Side-chain variants of a nanobody modelled against a PemK/MazF family toxin

The target was a type II toxin-antitoxin system PemK/MazF family toxin from Lactobacillales.

Target sequence: MEPMELYIADVPFDENNQSKIRPALVVEVKSKYVTLFKITSQYTHKSETIKELYYPIKDWHAAGLKTASYVDTHRTYDVTKAAVFNRRPLGKLTAHDIMSLYEFIQKKH

Starting nanobody, numbered sequentially along the chain: QLQLQESGPGLVKPSETLSLTCTVSGGSVDKFLYYWGWIRQPPGKGLEWIGHIHYMGIASYNPSLENRVTISVDTSKNQFSLKLSSVTAADTAVYYCARGDTLHKRNSPDGFDYRGQGTLVTVSS

Modelled complex:
């Protein structure tokens, strides 16, 4: 498991004690936990406030995603490694997307 | 646990270059979620933001200093550095290295969530 790899993980909701199994971007690997951003394909159904923090992945197919997808940058989530289901990543963000994600966060945050 | 330690000469002659290194332990400079920077406090004055850098990205500098300042990262040594050229007595201060969260970046001292103990640099003949 390496930073900038994509996995299927069980990620908590902000508002309640529920969680959802979804694609996620690993940004830091710790001893017992990983830090992730959520990934979603549900951009067009979100409010304008939510959309401001959704980074559109440019090379999503090369990263191992099946549809146009977004990194939800509003916050990170720390989950146990057990919450990450795949032994192998779906893929990894391209160097282009890693740099563009960083620039997006600087501009929008 | 994260520790930041400033090192470098405590005395610098006018017109020369102030050079400081921050050694990071208990963490890594090559983390996407963090940025690294420098602040200073001149005697009897408040904290002044000097600049910051992300290991993948471009540095940002205080406009009042940007033509004299360079911040760099050395991922192989887990260090980042400050160079401030053409110093005068006005550059005498306690210098702190610091870390901030990329999601809450600010061009000010309050953008940092952790800092070192500080090191006094005196500019004097």
């Amino acid at each position: 498991m390496e930073p900038m790899e994509l996995y299927i993980a069980d990620v908590p909701f902000d508002e309640n004690n529920q969680s959802k199994i979804r694609p996620a971007l690993v940004v830091e690997v710790k001893s017992k936990y990983v830090t992730l951003f959520k990934i979603t394909s549900q951009y067009t159904h979100k409010s304008e406030t939510i959309k401001e923090l959704y980074y559109p992945i440019k090379d999503w197919h090369a990263a191992g995603l099946k549809t146009a997808s977004y990194v939800d940058t509003h916050r990170t989530y720390d989950v146990t490694k057990a919450a990450v289901f795949n032994r192998r990543p779906l893929g990894k963000l391209t160097a282009h997307d890693i740099m563009s994600l960083y620039e997006f966060i600087q501009k929008k945050h | 646990q994260l520790q930041l330690q400033e090192s470098g000469p405590g005395l610098v002659k006018p017109s020369e270059t102030l050079s400081l290194t921050c050694t990071v332990s208990g963490g890594s400079v090559d983390k996407f979620l963090y940025y690294w920077g420098w602040i200073r406090q001149p005697p009897g004055k408040g904290l002044e933001w000097i600049g910051h850098i992300h290991y993948m990205g471009i540095a940002s500098y205080n406009p009042s200093l940007e033509n004299r300042v360079t911040i760099s990262v050395d991922t192989s040594k887990n260090q980042f550095s400050l160079k401030l050229s053409s110093v005068t007595a006005a550059d005498t201060a306690v210098y702190y290295c610091a870390r901030g969260d990329t999601l809450h970046k600010r061009n000010s001292p309050d953008g940092f969530d952790y800092r070192g103990q500080g090191t006094l640099v005196t500019v004097s003949s």

All structures and binding changes described here were predicted computationally, and none was measured.

The first candidate carried H54->F in the binder's CDR2, where the histidine lay against Y102 on a target helix. Predicted affinity fell sharply, and the swap was dropped. The variant could not be placed reliably on the target, suggesting that the size or polarity of the imidazole ring mattered.

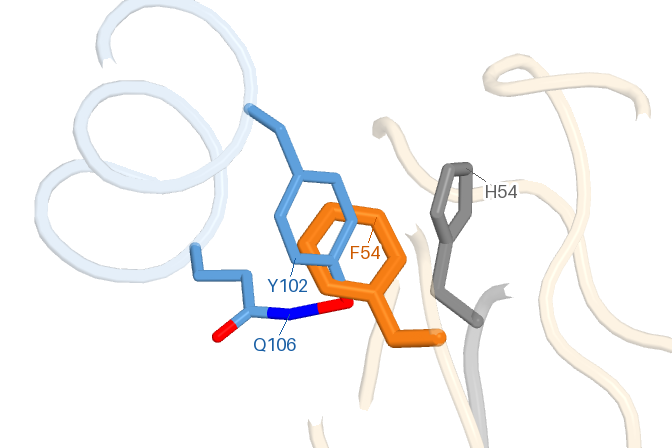
H54->F overlaid on the parent's pose near target Y102 and Q106, with the old side chain gray, the new one orange and target residues blue. In every panel, a dashed line is a polar contact in that particular model; the description keeps to bonds found in a majority of the models.

In CDR3, K105->R replaced a lysine that touched and hydrogen-bonded to target Q106. The swap was predicted to be tolerated, without a gain, and was not kept. Arginine made the same contacts, as might be expected of another long, basic side chain.

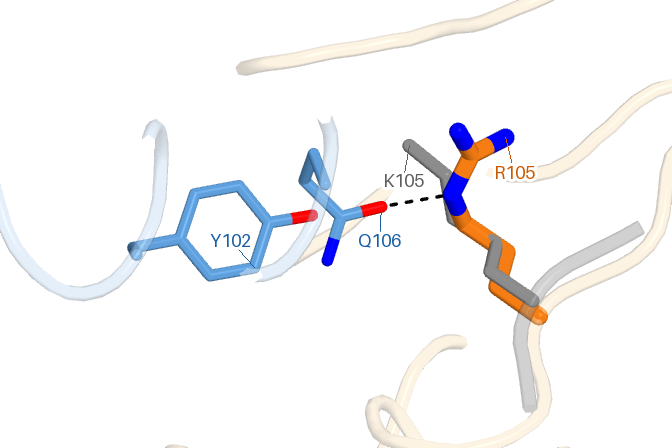
K105->R beside target Y102 and Q106.

F32->M altered a CDR1 residue nestled among target M4, L101, Y102 and I105. This candidate came out behind in the prediction, so F32 stayed. Methionine did not reach target I105, which binder L103 also lost, while binder M56 traded target I98 for Y102. A flexible chain probably filled this hydrophobic patch less well than the ring.

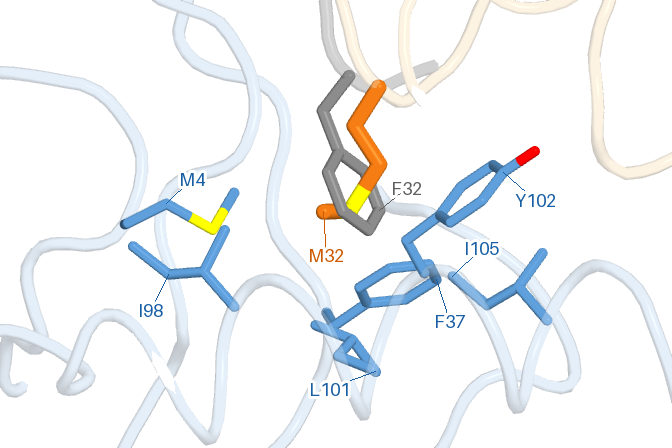
F32->M among target M4, L101, Y102 and I105.

Y35->R changed a CDR1 tyrosine that had no consistent contact with the target. Predicted affinity rose, and the candidate became the parent sequence. Binder R35 and M56 now touched target Y102, and binder F32 reached target I98. This broader packing may have outweighed the loss of the hydrogen bond from binder K105 to target Q106.

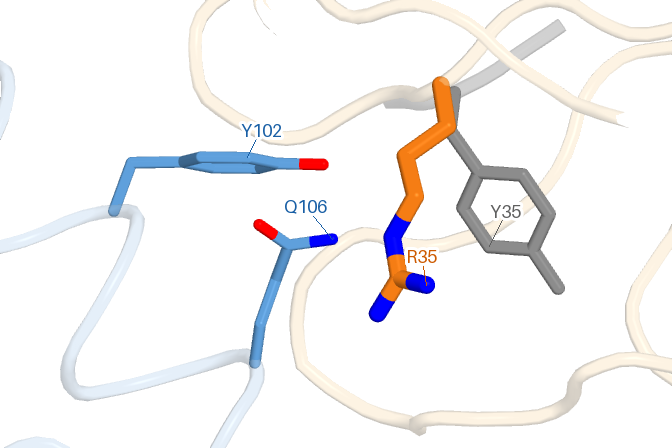
Y35->R with target Y102 and Q106.

On this background, H54->I replaced the binder histidine adjoining target Y102. The swap was predicted to be severely damaging and was discarded. No dependable binding arrangement emerged; a branched aliphatic group may have been a poor substitute for a flat, polar ring.

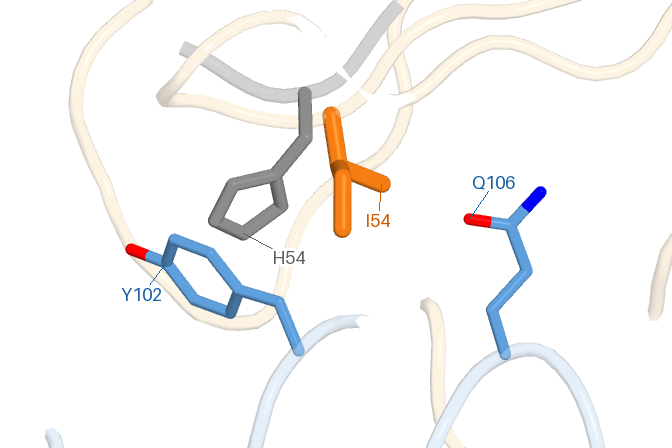
H54->I near target Y102 and Q106.

The CDR2 swap I58->L involved a side chain resting on target M99, Y102 and E103. It was expected to reduce affinity and was not adopted. Leucine lost target E103, and binder R35 and M56 both lost target Y102, suggesting that moving the branch point disturbed neighbouring packing.

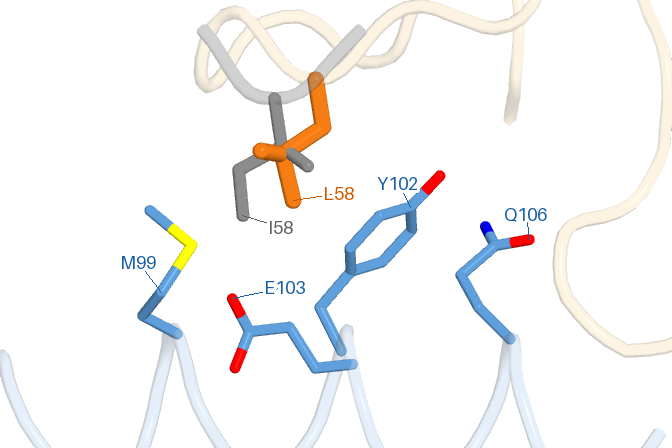
I58->L alongside target M99, Y102, E103 and Q106.

L103->S replaced a CDR3 leucine that contacted target F37, R75, I105 and H109 and hydrogen-bonded through its backbone to H109. Predicted affinity fell steeply, and the parent sequence stood. The complex could not be modelled with confidence, plausibly because small, polar serine left a largely nonpolar site unfilled.

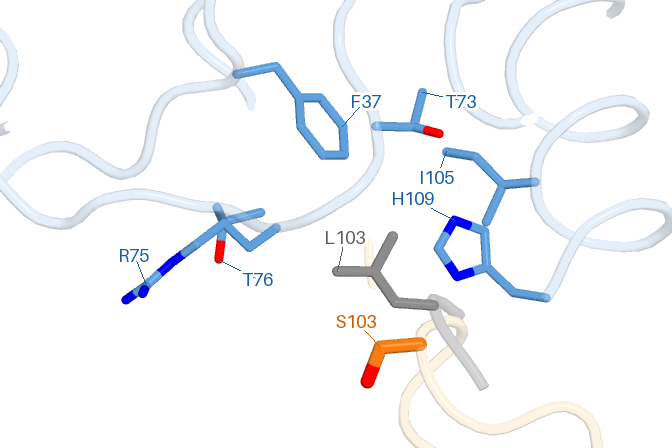
L103->S with target F37, R75, I105 and H109.

L103->Y put an aromatic ring at the same position, amid target F37, R75, I105 and H109. The candidate came out behind in the prediction and was set aside. Tyrosine hydrogen-bonded to the backbone of target T73 but gave up the R75 contact and the bond to H109. Elsewhere, binder R106 engaged target Q106, and binder M56 lost target Y102. The bulkier ring may have shifted the loop.

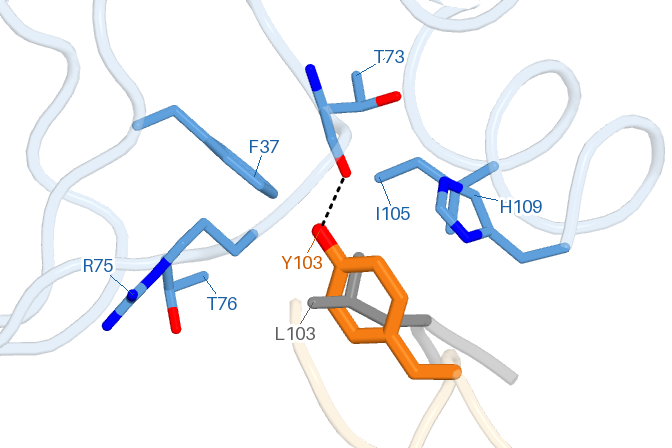
L103->Y with target F37, T73, R75, I105 and H109.

In CDR2, M56->F exchanged a methionine lying across target I98, M99 and Y102. A large loss of affinity was predicted, and the swap was rejected. No reliable pose was obtained, perhaps because a rigid ring could not fit against this part of the helix.

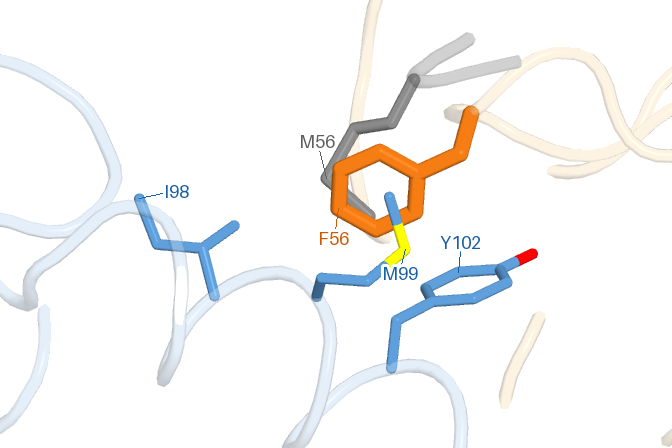
M56->F near target I98, M99 and Y102.

M56->D put an acidic residue in place of the same methionine, facing target I98, M99 and Y102. It was predicted to be highly damaging and was not retained. The binder's placement was again uncertain; a short, charged side chain was probably ill suited to this hydrophobic surface.

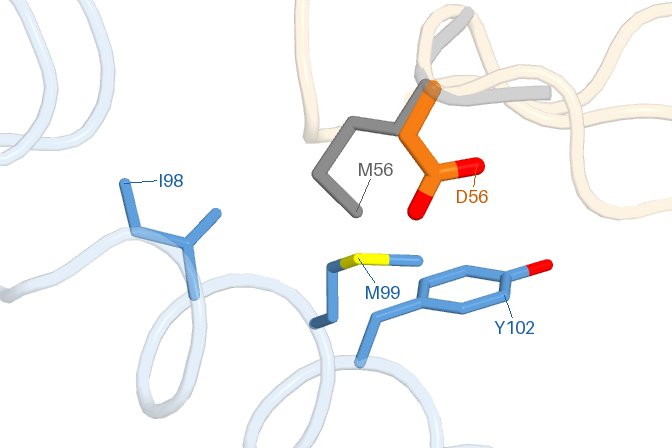
M56->D overlaid on the parent's pose, with target I98, M99 and Y102.

H54->F, at the binder position touching target Y102, was next examined with R35 present. The candidate came out far behind in the prediction, and histidine remained. Phenylalanine still met target Y102, but binder M56 no longer did, and binder L33 lost target F37 and T76 while gaining E28. The larger ring may have tilted the binder.

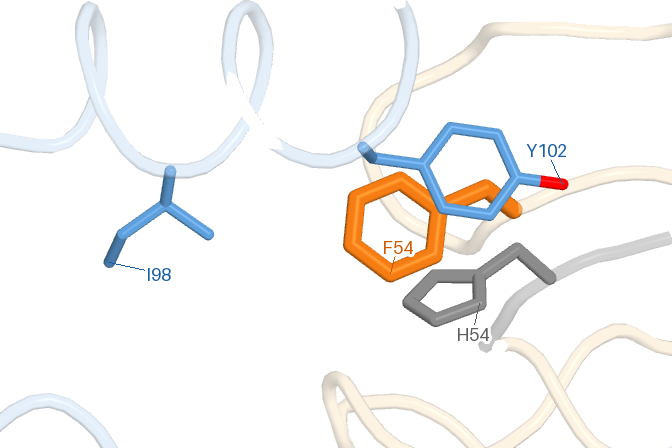
H54->F beside target I98 and Y102.

S60->T added a methyl group to a CDR2 residue with no persistent target contact. Predicted affinity was essentially unchanged, and serine was kept. Threonine likewise made no lasting contact, which probably explained the neutral result.

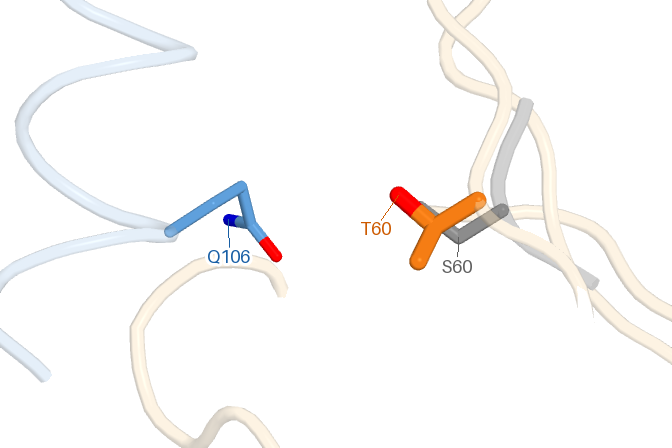
S60->T and target Q106.

F32->L replaced the CDR1 ring that now touched target M4, I98, L101, Y102 and I105. The swap was expected to reduce affinity greatly and was discarded. The model found no convincing pose. Together with the methionine variant, this suggested that hydrophobicity was insufficient here without the ring's size and shape.

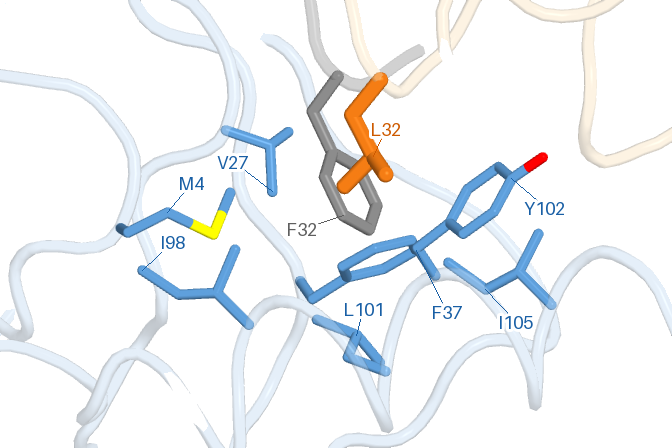
F32->L among target M4, I98, L101, Y102 and I105.

In CDR3, T102->I changed a threonine that leaned on target Y102. The swap was predicted to be advantageous and entered the parent sequence. Isoleucine held that contact and also reached target I105, although binder R35 lost its contact with Y102. The added nonpolar surface likely suited the hydrophobic face of the helix.

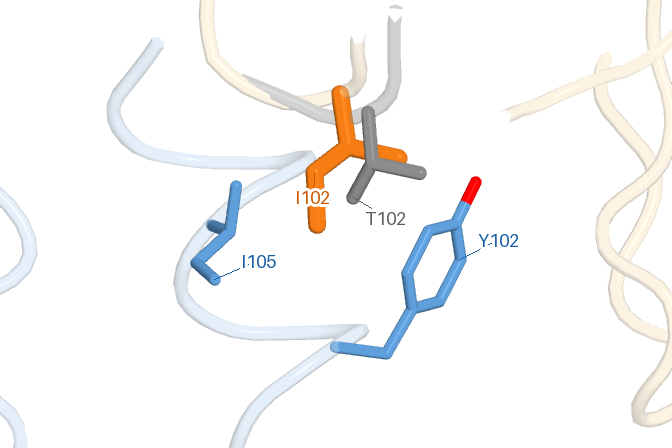
T102->I with target Y102 and I105.

H54->L substituted leucine for the binder histidine next to target Y102. Predicted affinity fell markedly, leaving the parent sequence unchanged. Leucine and binder Y55 both touched target Y102, but binder F32 lost target I98, and binder L33 lost target F37 and T76. The change appeared to unseat CDR1.

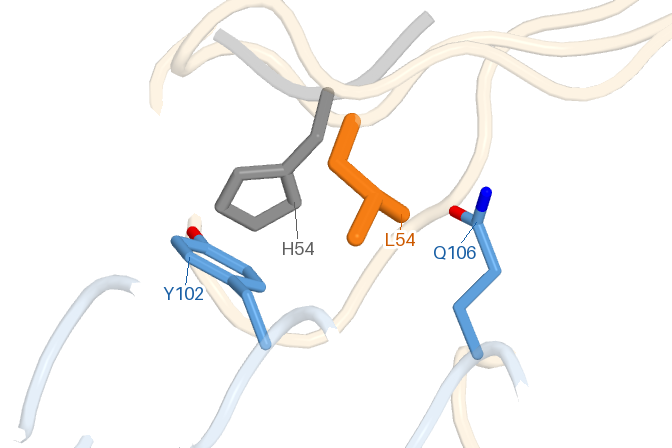
H54->L near target Y102 and Q106.

M56->L introduced a branched chain where the binder's methionine met target I98, M99 and Y102. This candidate came out ahead in the prediction and became the parent sequence. The contacts were unchanged and did not explain the gain; leucine may have covered the same surface with less flexibility to lose.

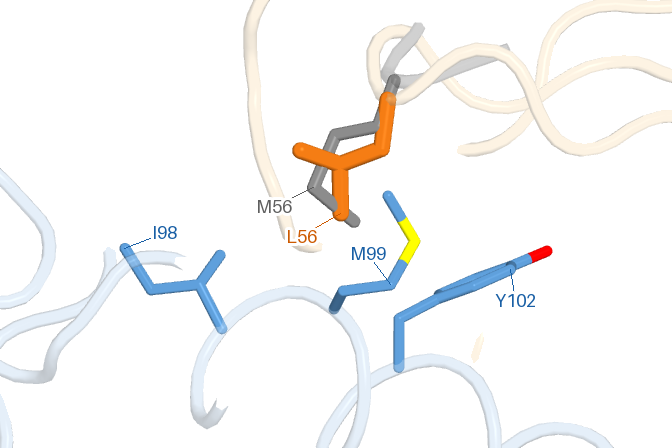
M56->L alongside target I98, M99 and Y102.

L103->M varied the binder leucine bordered by target F37, R75, I105 and H109. Predicted affinity stayed about level, and leucine was retained. Methionine preserved those contacts and the backbone hydrogen bond, although binder L33 lost target T35. The site seemed to accept either medium-sized nonpolar chain.

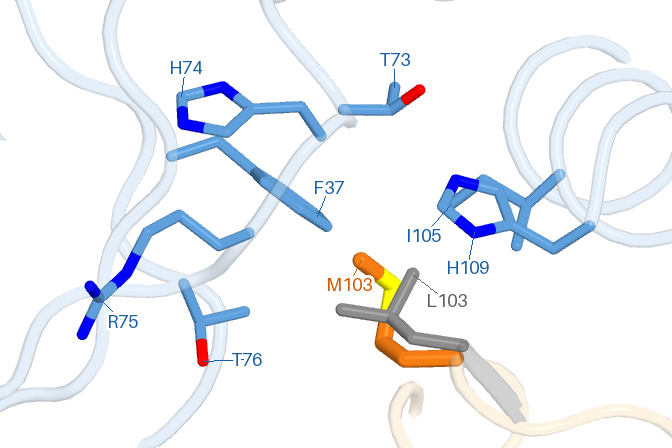
L103->M with target F37, R75, I105 and H109.

H54->W enlarged the binder ring that rested against target Y102. The swap was expected to reduce affinity severely and was not carried forward. Tryptophan touched target I98 as well as Y102, but binder L33 lost target T35, F37 and T76. Its bulk probably levered CDR1 away from the target's strands.

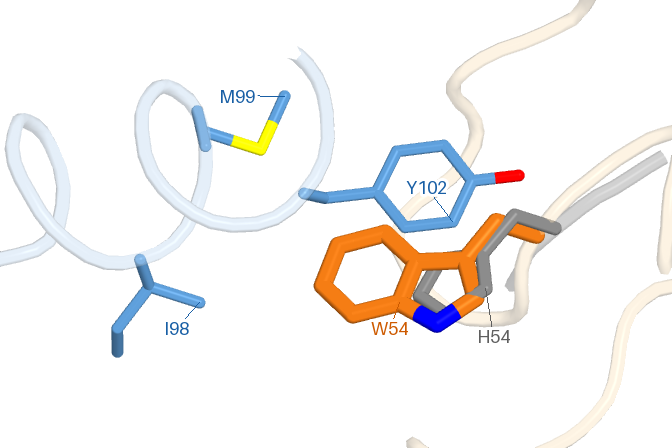
H54->W beside target I98, M99 and Y102.

The best design overall carried Y35->R/M56->L/T102->I. It came out far ahead of the starting nanobody in the prediction, with a confidently modelled interface.

Final sequence: QLQLQESGPGLVKPSETLSLTCTVSGGSVDKFLYRWGWIRQPPGKGLEWIGHIHYLGIASYNPSLENRVTISVDTSKNQFSLKLSSVTAADTAVYYCARGDILHKRNSPDGFDYRGQGTLVTVSS

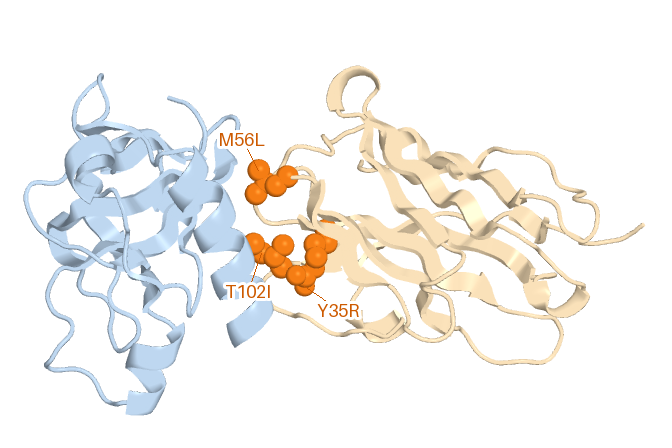
The final complex, with the target pale blue, the binder pale orange and the side chains from Y35->R/M56->L/T102->I as orange spheres.

Overall, the predictions favored close, largely nonpolar packing on the target helix spanning I98 to Q106, centred on Y102. In the final model, binder F32, R35, H54, L56, I58 and I102 all touched that tyrosine. Among the binder residues compared, the predictions preferred phenylalanine at 32, arginine over tyrosine at 35, histidine at 54, leucine at 56, and isoleucine at 58 and 102. Beside the helix, they favored leucine or methionine at binder position 103, facing target F37, R75, I105 and H109. Binder L33, never varied, covered target V27, T35, F37 and T76. Binder S60 and K105, both hydrogen-bonded to target Q106 in the final model, had each tolerated a conservative swap.

The predictions disfavored replacing binder H54 with any of the aliphatic or larger aromatic residues tried, removing the ring at 32, placing phenylalanine or aspartate at 56, moving the branch point at 58, and using serine or tyrosine at 103. They appeared to reward side chains matched in size and shape to each site, rather than added bulk or hydrophobicity alone.